# Reshaping a minibinder for a Tim44-like domain

The target is a Tim44-like domain-containing protein from Reticulomyxa filosa.

Target sequence: MQTEQSRAMDTLREVVDDFWTEDFLPEFQERIWPIICSAYLKDDIDYLSKICVGDALMFCRTMIDQRKQTNRQLSHQILWYDAVELVDTKLSKDRRPQLIVTASVHTVDCVYDRTTKEIVEGSESLIANNMFYLILEPNVDENYLKNTGHPWQIRTLQTSKQKQLV

Starting binder: SMEEKEEALKERIVMLIPAINTGTTTKEEAEEEVAIIEEMTGEVNEDALEEFKKEVEEIKDLGPEEYHQKLIVALIYLLIKLY

The predicted pose of the binder on its target:
């Protein structure tokens, strides 16, 4: 009997030619994830709006709007990327193939006032481990690929931050 | 309808996670929202409720910072199950 993960993988391969986890993870980790992560830290809503739909778009807008309301700017400084993991592959109710991915990044744990550039939270010597939970759906439309540079649409994006005490 | 209930549940979860992330929600306020989310989840998906309750029980006695961090993870997994 075929599992849901196996059926999701088969469906995914029908949409994305030659999809293999072994090819996906390095390309996502090395090229695509840094683009997404940088856009999120920089409040790049123009780019995020192109790749995020549904709950992911709502989350990004909520976080960016909150930072605007409080006049806050996250540090953009990325210290290192941790391994990206494919947690699961499943089919949505509408039978869209979905990749459930976790991606972590260590950043400077520092928030600035957007106007004065003074530190209002954290410090430039503190490190945070930012864990992101993503549900990715393939989008192979030629216009989408041209406008975003990759075939991965984000249906869900959520994040958790863990401070590291030094 | 069941569709309306599920959509309302998803919407409440999606709003709670950023409230926790922005530091605008106390542990006590989050616990109140969790109780509402559990009730709403029980109306639409008993298997998801059982899993969520187990995760919440495991974290309930943690201090606020650790509680919030782990609750966000639990909420994310619940949201994923509802898709």
């Amino acid at each position: 009997m075929q599992t849901e993960q196996s059926r999701a993988m088969d469906t995914l391969r029908e949409v994305v030619d030659d999809f293999w986890t072994e090819d996906f993870l390095p390309e996502f980790q090395e090229r695509i994830w840094p683009i997404i992560c940088s856009a999120y830290l920089k409040d790049d809503i123009d780019y995020l709006s192109k790749i995020c739909v549904g709950d992911a778009l709502m989350f990004c807008r909520t976080m960016i709007d909150q930072r605007k309301q409080t006049n806050r700017q996250l540090s953009h400084q990325i210290l290192w990327y941790d391994a990206v993991e494919l947690v699961d592959t499943k089919l949505s109710k509408d039978r869209r193939p979905q990749l459930i991915v976790t991606a972590s990044v260590h950043t400077v744990d520092c928030v600035y006032d957007r106007t004065t550039k003074e530190i209002v939270e954290g410090s430039e010597s503190l490190i945070a481990n930012n864990m992101f939970y993503l549900i990715l759906e393939p989008n192979v439309d030629e216009n989408y690929l041209k406008n975003t540079g990759h075939p991965w649409q984000i249906r869900t994006l959520q994040t958790s931050k863990q401070k590291q005490l030094v | 309808s069941m569709e309306e209930k599920e959509e309302a549940l998803k919407e409440r979860i999606v709003m709670l996670i950023p409230a926790i992330n922005t530091g605008t929600t106390t542990k006590e306020e989050a616990e109140e929202e969790v109780a509402i989310i559990e009730e709403m989840t029980g109306e639409v998906n008993e298997d998801a409720l059982e899993e969520f309750k187990k995760e919440v029980e495991e974290i309930k006695d943690l201090g606020p910072e650790e509680y919030h961090q782990k609750l966000i993870v639990a909420l994310i997994y619940l949201l994923i199950k509802l898709y």

All structures and changes in binding described here are computed predictions, not measurements.

## The contact faces of binder helices 1 and 4

The first mutant combines V14E, M15F, Q69Y and V73L, and is predicted to bind about as well as the starting design, our reference. On helix 1, Glu14 replaces packing against the target's Asp55 and Met58 with a negative charge beside Asp55, while Phe15 finds no steady partner. On helix 4, Tyr69 hydrogen-bonds to target Gln162 and Leu73 reaches target Ser160. The binder shifts, and gains may cancel losses. The reference stands.

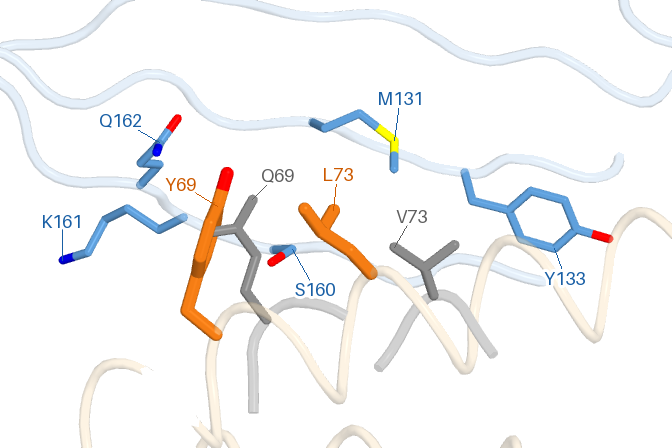
Q69Y and V73L near target Tyr133, Ser160, Lys161 and Gln162, with old side chains gray, new ones orange and target residues blue. In every panel, a dashed line is a polar contact in that particular model; the discussion ignores those that don't recur across predictions.

With I20L, N21H, P64D and Y77K included, the binder is expected to outbind the reference by a wide margin. Like Asn21 before it, His21 touches target Met63 and hydrogen-bonds to the backbone of target Thr159, but its ring also reaches target Phe59. The other new side chains make no steady target contact. His21 is the visible change, though the credit belongs to the set, and all four carry forward into the new reference.

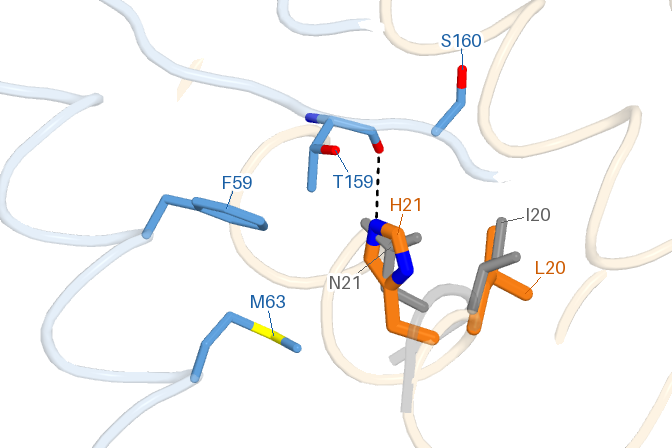
N21H and I20L with target Phe59, Met63, Thr159 and Ser160.

Modelling E6W, I17Q, H21W and V73K suggests poorer binding. Trp21 keeps the backbone hydrogen bond and covers more target surface, Gln17 still lies against target Gln158, and Lys73 hydrogen-bonds to target Gln162. However, Trp6 gives up a salt bridge to target Lys93, the binder moves, and its Ile76 leaves target Tyr133. Extra bulk may unseat existing contacts. None of these replacements is kept.

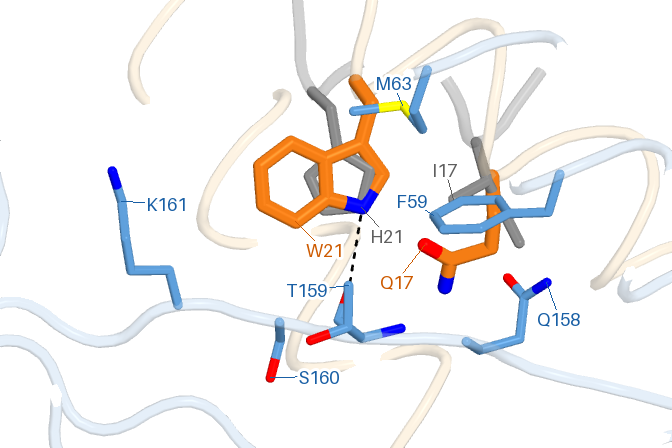
H21W and I17Q with target Phe59, Met63 and Gln158 through Lys161.

With V14M and I80L in place, the binder is predicted to outperform the reference. The longer Met14 adds target Phe59 to its contacts with Asp55 and Met58. Leu80, on helix 4, stays against target Tyr133 and trades Ile100 for Ile135; leucine branches farther from the backbone than isoleucine, which may suit this hydrophobic patch. Binder Lys10 also gains a salt bridge to target Asp55. This mutant becomes the reference.

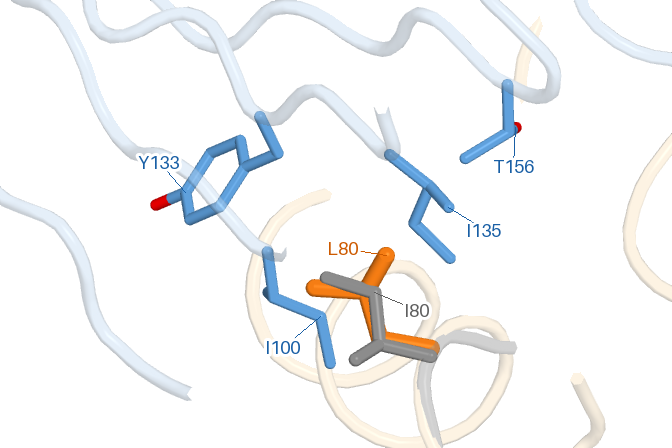
I80L with target Ile100, Tyr133, Ile135 and Thr156.

## The binder's C-terminus and the middle of helix 1

The computed affinity conferred by I72L, L79F, L80F and Y83V falls far below that of the reference. The binder's terminal Tyr83 hydrogen-bonds to target Asp55 and Thr156, reaches Lys90 through a backbone hydrogen bond, and lies against Ile135 and Arg155. Val83, short and without a hydroxyl, retains only the Ile135 contact. Both new phenylalanines touch target Thr156, while Leu72 has no steady partner. Losing the tyrosine's network is a likely cause, and the reference stays.

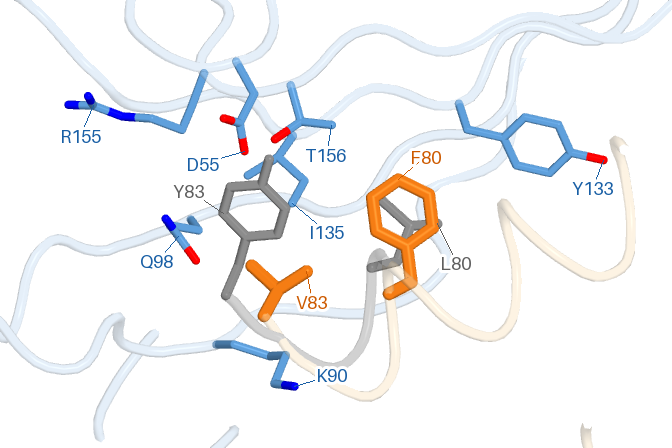
Y83V and L80F with target Asp55, Lys90, Tyr133, Ile135, Arg155 and Thr156.

The pair M14V and G23K is binding-neutral in the prediction and is not adopted. Val14 loses target Phe59 but holds Asp55 and Met58, and Lys23 sits in a loop without target contacts. The salt bridge from binder Lys10 also disappears, so it seems dispensable. Since valine serves about as well as methionine, Leu80 may be the more useful half of the earlier pair.

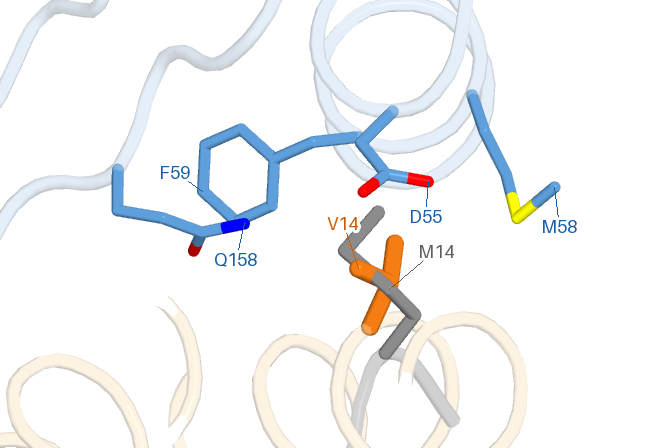
M14V with target Asp55, Met58, Phe59 and Gln158.

Combining M14V, H21N, A35E and H68F probably impairs binding severely. Val14 retains all of methionine's partners here, and Glu35 and Phe68 make no steady target contact. Asn21 loses the backbone hydrogen bond and only grazes target Met63 and Thr159, while binder Ile17 leaves target Gln158. This stretch of helix 1 appears to loosen, although the distant replacements could contribute. The reference is unchanged.

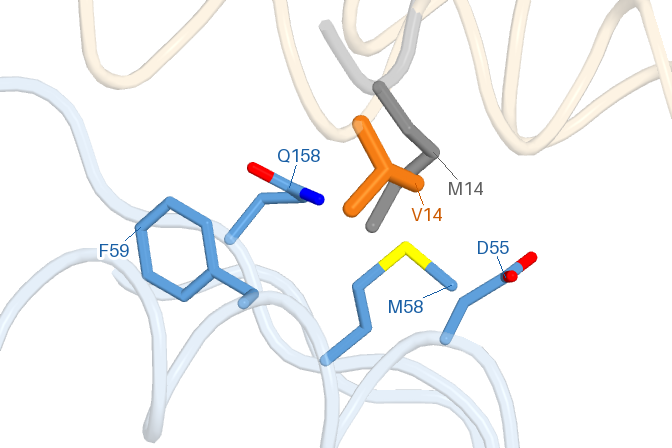
M14V beside target Asp55, Met58, Phe59 and Gln158.

## Charged and polar contacts around the hydrophobic patches

As long as it carries E6M, I17A, E65A and Y83H, the binder is expected to fall far short of the reference. Met6 and Ala65 cannot form the glutamates' salt bridges to target Lys93 and Lys163, and Ala17 hardly reaches target Gln158. The binder shifts, with His83 abandoning the tyrosine's site for target Ile100 and Tyr133. Several supports go at once, so none can be singled out. The mutant is set aside.

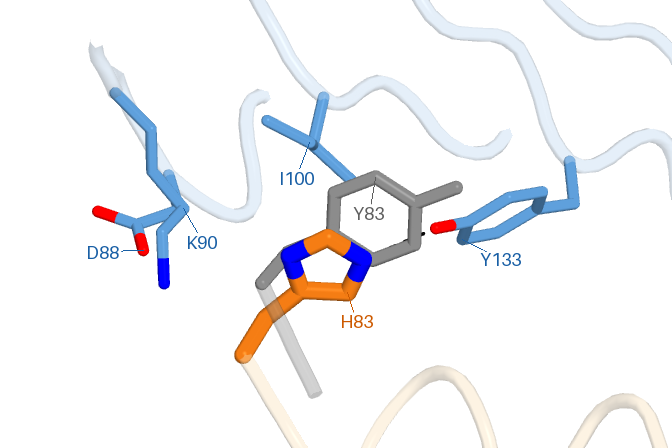
Y83H with target Asp88, Lys90, Ile100 and Tyr133, the old binder laid onto the new pose.

Modelling E6Y, K10E, I72V and V73E suggests much poorer binding. Tyr6 loses target Lys93, and Glu10 pairs with target Lys90 where Lys10 paired with Asp55. On helix 4, Val72 rests against target Ser160 and Glu73 only brushes the surface. In the shifted pose, binder Met14 leaves target Asp55 and Phe59. The charge reversal may draw helix 1 out of place, and the reference stands.

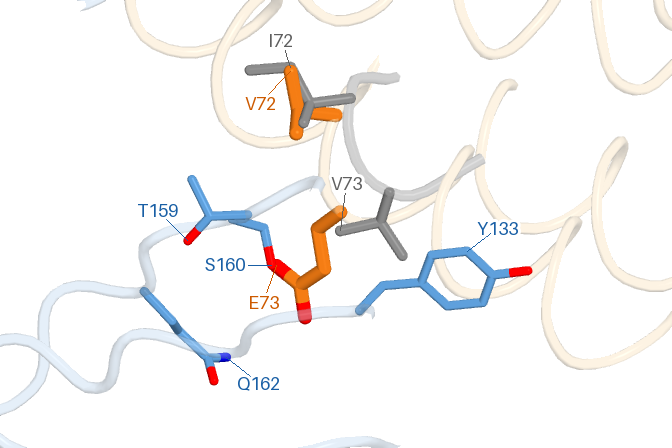
I72V and V73E with target Tyr133, Thr159, Ser160 and Gln162.

With M14H and I17N in place, the binder is predicted to underperform the reference by a large margin. Both new side chains hydrogen-bond to target Gln158, and His14 also bonds to target Asp55, but packing against target Met58 and Phe59 is lost. Polar groups must shed water to bind, so their hydrogen bonds may not repay the lost hydrophobic contact. Neither is kept.

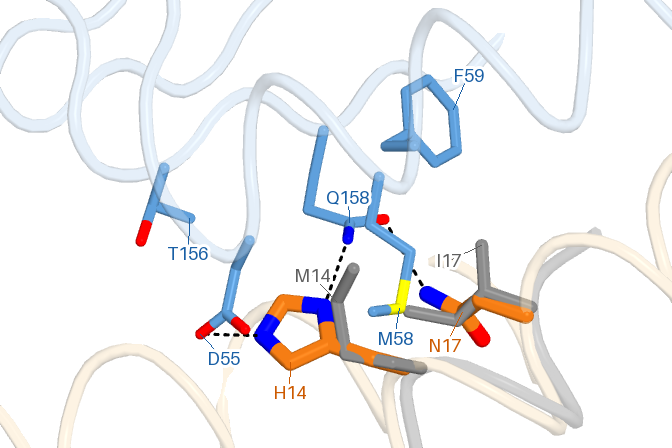
M14H and I17N with target Asp55, Met58, Phe59, Thr156 and Gln158.

The modelled affinity conferred by E65R and Q69L trails far behind that of the reference. On helix 4, Glu65 pairs with target Lys163. Arg65 instead finds target Glu121, but brings positive charge close to Lys161 and Lys163. Leu69, like the glutamine, makes only glancing contact. Repulsion is a plausible explanation, though the effect of Leu69 is not separated from it. The reference stays.

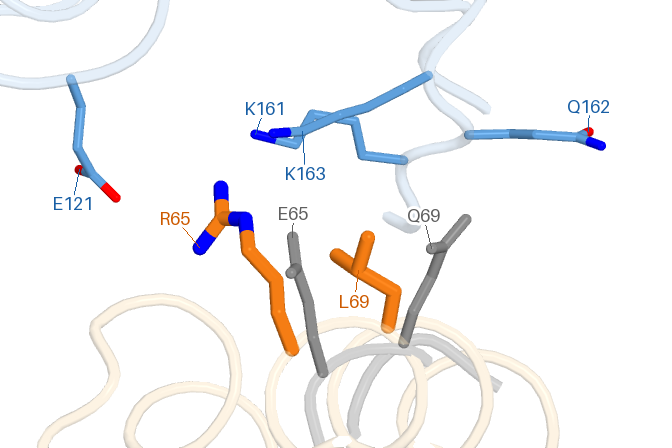
E65R and Q69L with target Glu121, Lys161, Gln162 and Lys163.

The set K10R, H21Y, E65Y and Y83F is a large predicted loss for binding and is dropped. The binder cannot be placed reliably on the target, so its new contacts are unknown. Chemically, Phe83 lacks the tyrosine's hydroxyl, Tyr65 cannot form a salt bridge, and Tyr21 and Arg10 are larger than the residues they replace. Any of these could matter.

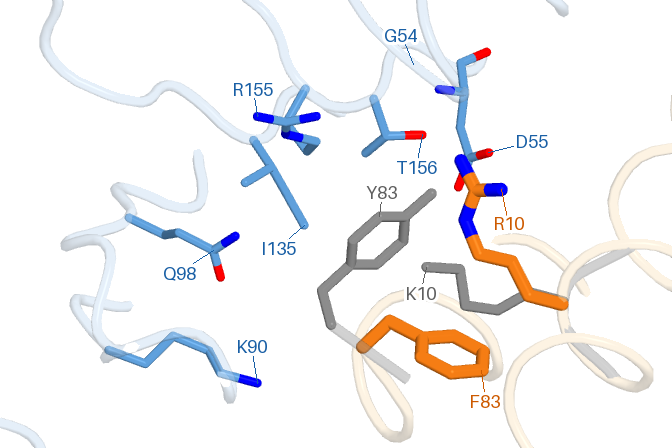
Y83F and K10R, laid onto the earlier design's pose, with target Asp55, Lys90, Arg155 and Thr156.

## Helix 1 against target Met58, Phe59 and Met63

Introducing E6Y and M14I probably makes little difference to binding. Ile14 preserves packing against target Asp55, Met58 and Phe59, consistent with a site that accepts several aliphatic shapes. Tyr6 lies against target Lys93 in place of the salt bridge, so that charge pair appears replaceable. The reference is retained.

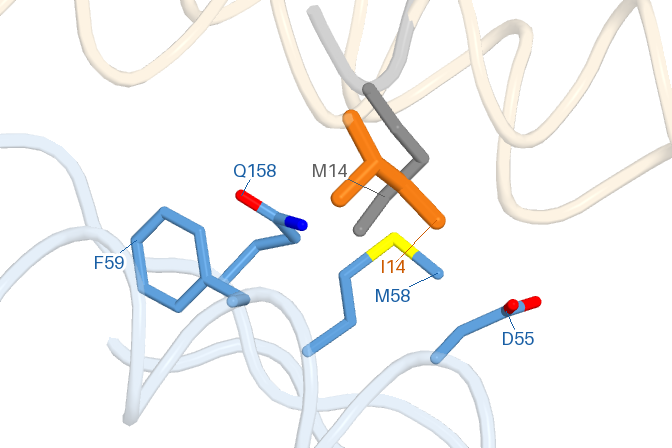
M14I with target Asp55, Met58, Phe59 and Gln158.

With M14A, Q69L, I76V and Y83T included, the binder is expected to bind far more weakly than the reference. Ala14 no longer reaches target Met58 or Phe59, Val76 moves from target Tyr133 and Gln158 to Met131 and Ser160, and Thr83 leaves the tyrosine's site. Leu69 gains packing against target Lys161 and Lys163. Shrinking three contact residues together plausibly explains the shifted pose, and the mutant is discarded.

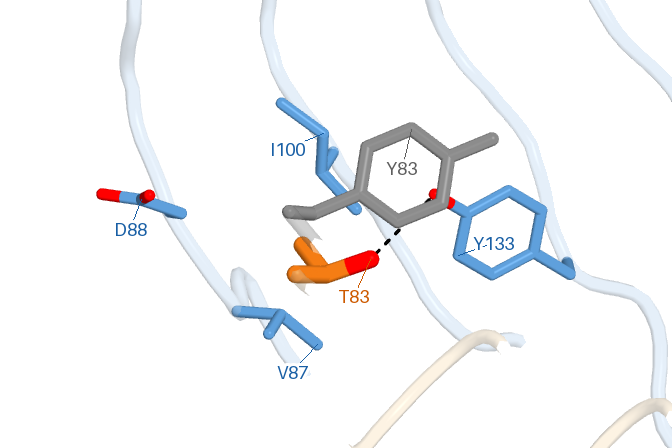
Y83T with target Val87, Asp88, Ile100 and Tyr133, the old binder laid onto the new pose.

Modelling P18H and Q69L suggests a steep drop in binding. Pro18 sits against target Phe59, Thr62 and Met63, whereas His18 keeps only Thr62, and binder Met14 also loses Phe59. A bulky polar ring may fit this largely hydrophobic spot badly. Leu69 adds little contact, but every mutant carrying it has fared poorly, so it may share responsibility. The reference stands.

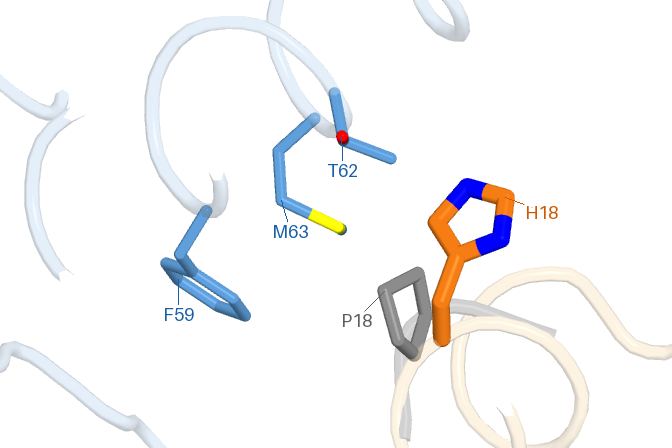
P18H with target Phe59, Thr62 and Met63.

With M14V and P18V in place, the binder is predicted to outperform the reference. Each valine keeps its predecessor's target partners, while binder Glu11 gains target Met58 and His21 packs against target Thr159. The salt bridges from binder Lys10 and Glu65 disappear. Because M14V was neutral alongside G23K, Val18 is the likelier contributor: unlike proline, it supplies a backbone NH and may allow a more regular helix. Both replacements enter the new reference.

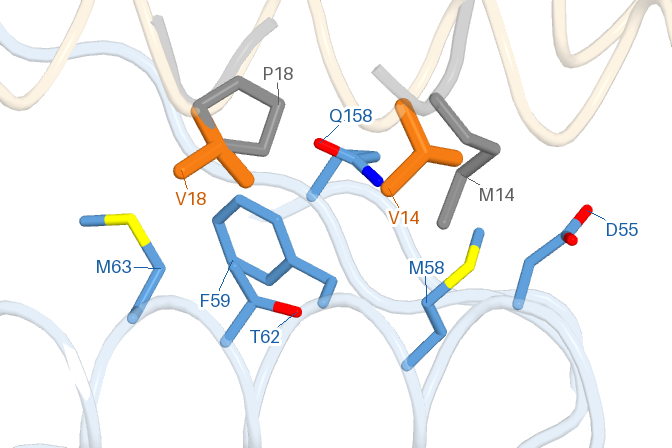
M14V and P18V with target Asp55, Met58, Phe59, Thr62, Met63 and Gln158.

The predicted affinity conferred by H21N and A35K roughly equals that of the reference, which stays. Lys35, on helix 2, makes no steady target contact. Asn21 loses target Phe59 but keeps Met63 and the hydrogen bond to the Thr159 backbone, both of which faded in the earlier H21N mutant. Histidine therefore seems optional in this background, and we should be wary of crediting it alone for the earlier large gain.

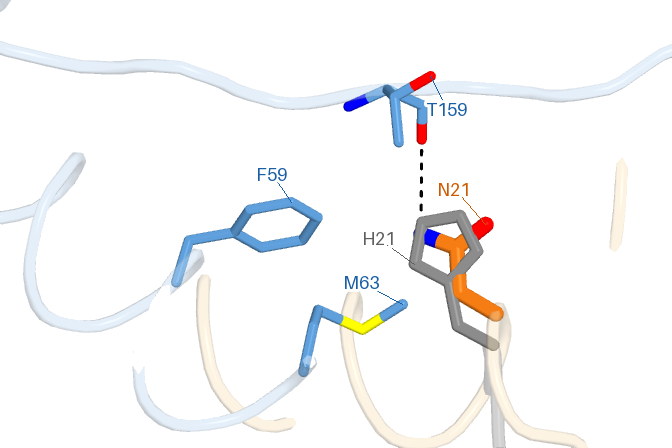
H21N with target Phe59, Met63 and Thr159.

The combination of L9V, V18P, N45D and L80I is a computed loss for binding and is not kept. Val9 and Asp45 have no steady target partners. Pro18 touches the same target residues as valine, while Ile80 trades target Ile135 for Ile100 and binder His21 loses its packing against target Thr159. The result fits a preference for Val18 and Leu80 without isolating either.

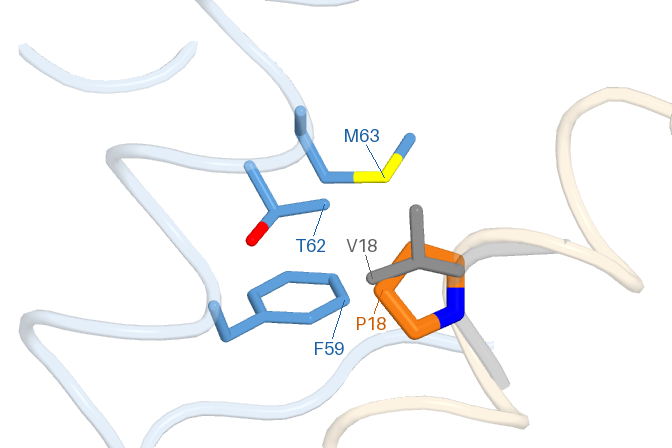
V18P with target Phe59, Thr62 and Met63.

## The interface as a whole

The best design carries P18V, I20L, N21H, P64D, Y77K and I80L, with position 14 back at valine. It is predicted to bind far better than the starting design, with a confidently modelled interface.

Final binder: SMEEKEEALKERIVMLIVALHTGTTTKEEAEEEVAIIEEMTGEVNEDALEEFKKEVEEIKDLGDEEYHQKLIVALIKLLLKLY

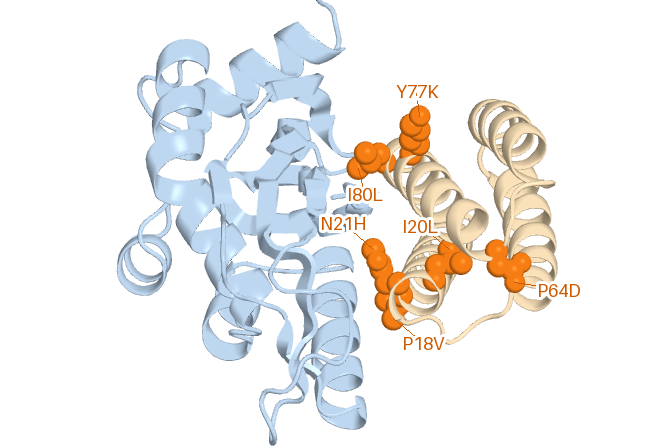
The final complex, with the target pale blue, the binder pale orange and side chains that differ from the start shown as orange spheres.

The predictions favor aliphatic side chains along binder helix 1: valine, isoleucine or methionine at 14 against target Met58 and Phe59, isoleucine at 17 against Gln158, and valine at 18 against Phe59, Thr62 and Met63. At binder position 21, they favor a side chain that touches target Met63 and hydrogen-bonds to the Thr159 backbone, as histidine does and asparagine sometimes can.

On helix 4, they favor Ile76, Leu79 and Leu80 over the target's Tyr133, Ile135 and Gln158, followed by Tyr83 bonding to target Asp55 and Thr156. Every mutant lacking that tyrosine is predicted to bind far worse, though each has other replacements too.

The modelled losses argue against shrinking these contact residues, making 14 and 17 polar together, or placing histidine at 18, leucine at 69 or arginine at 65 near the target's lysines. Individual salt bridges at the edges appear to matter less than keeping both helices and the terminal tyrosine seated.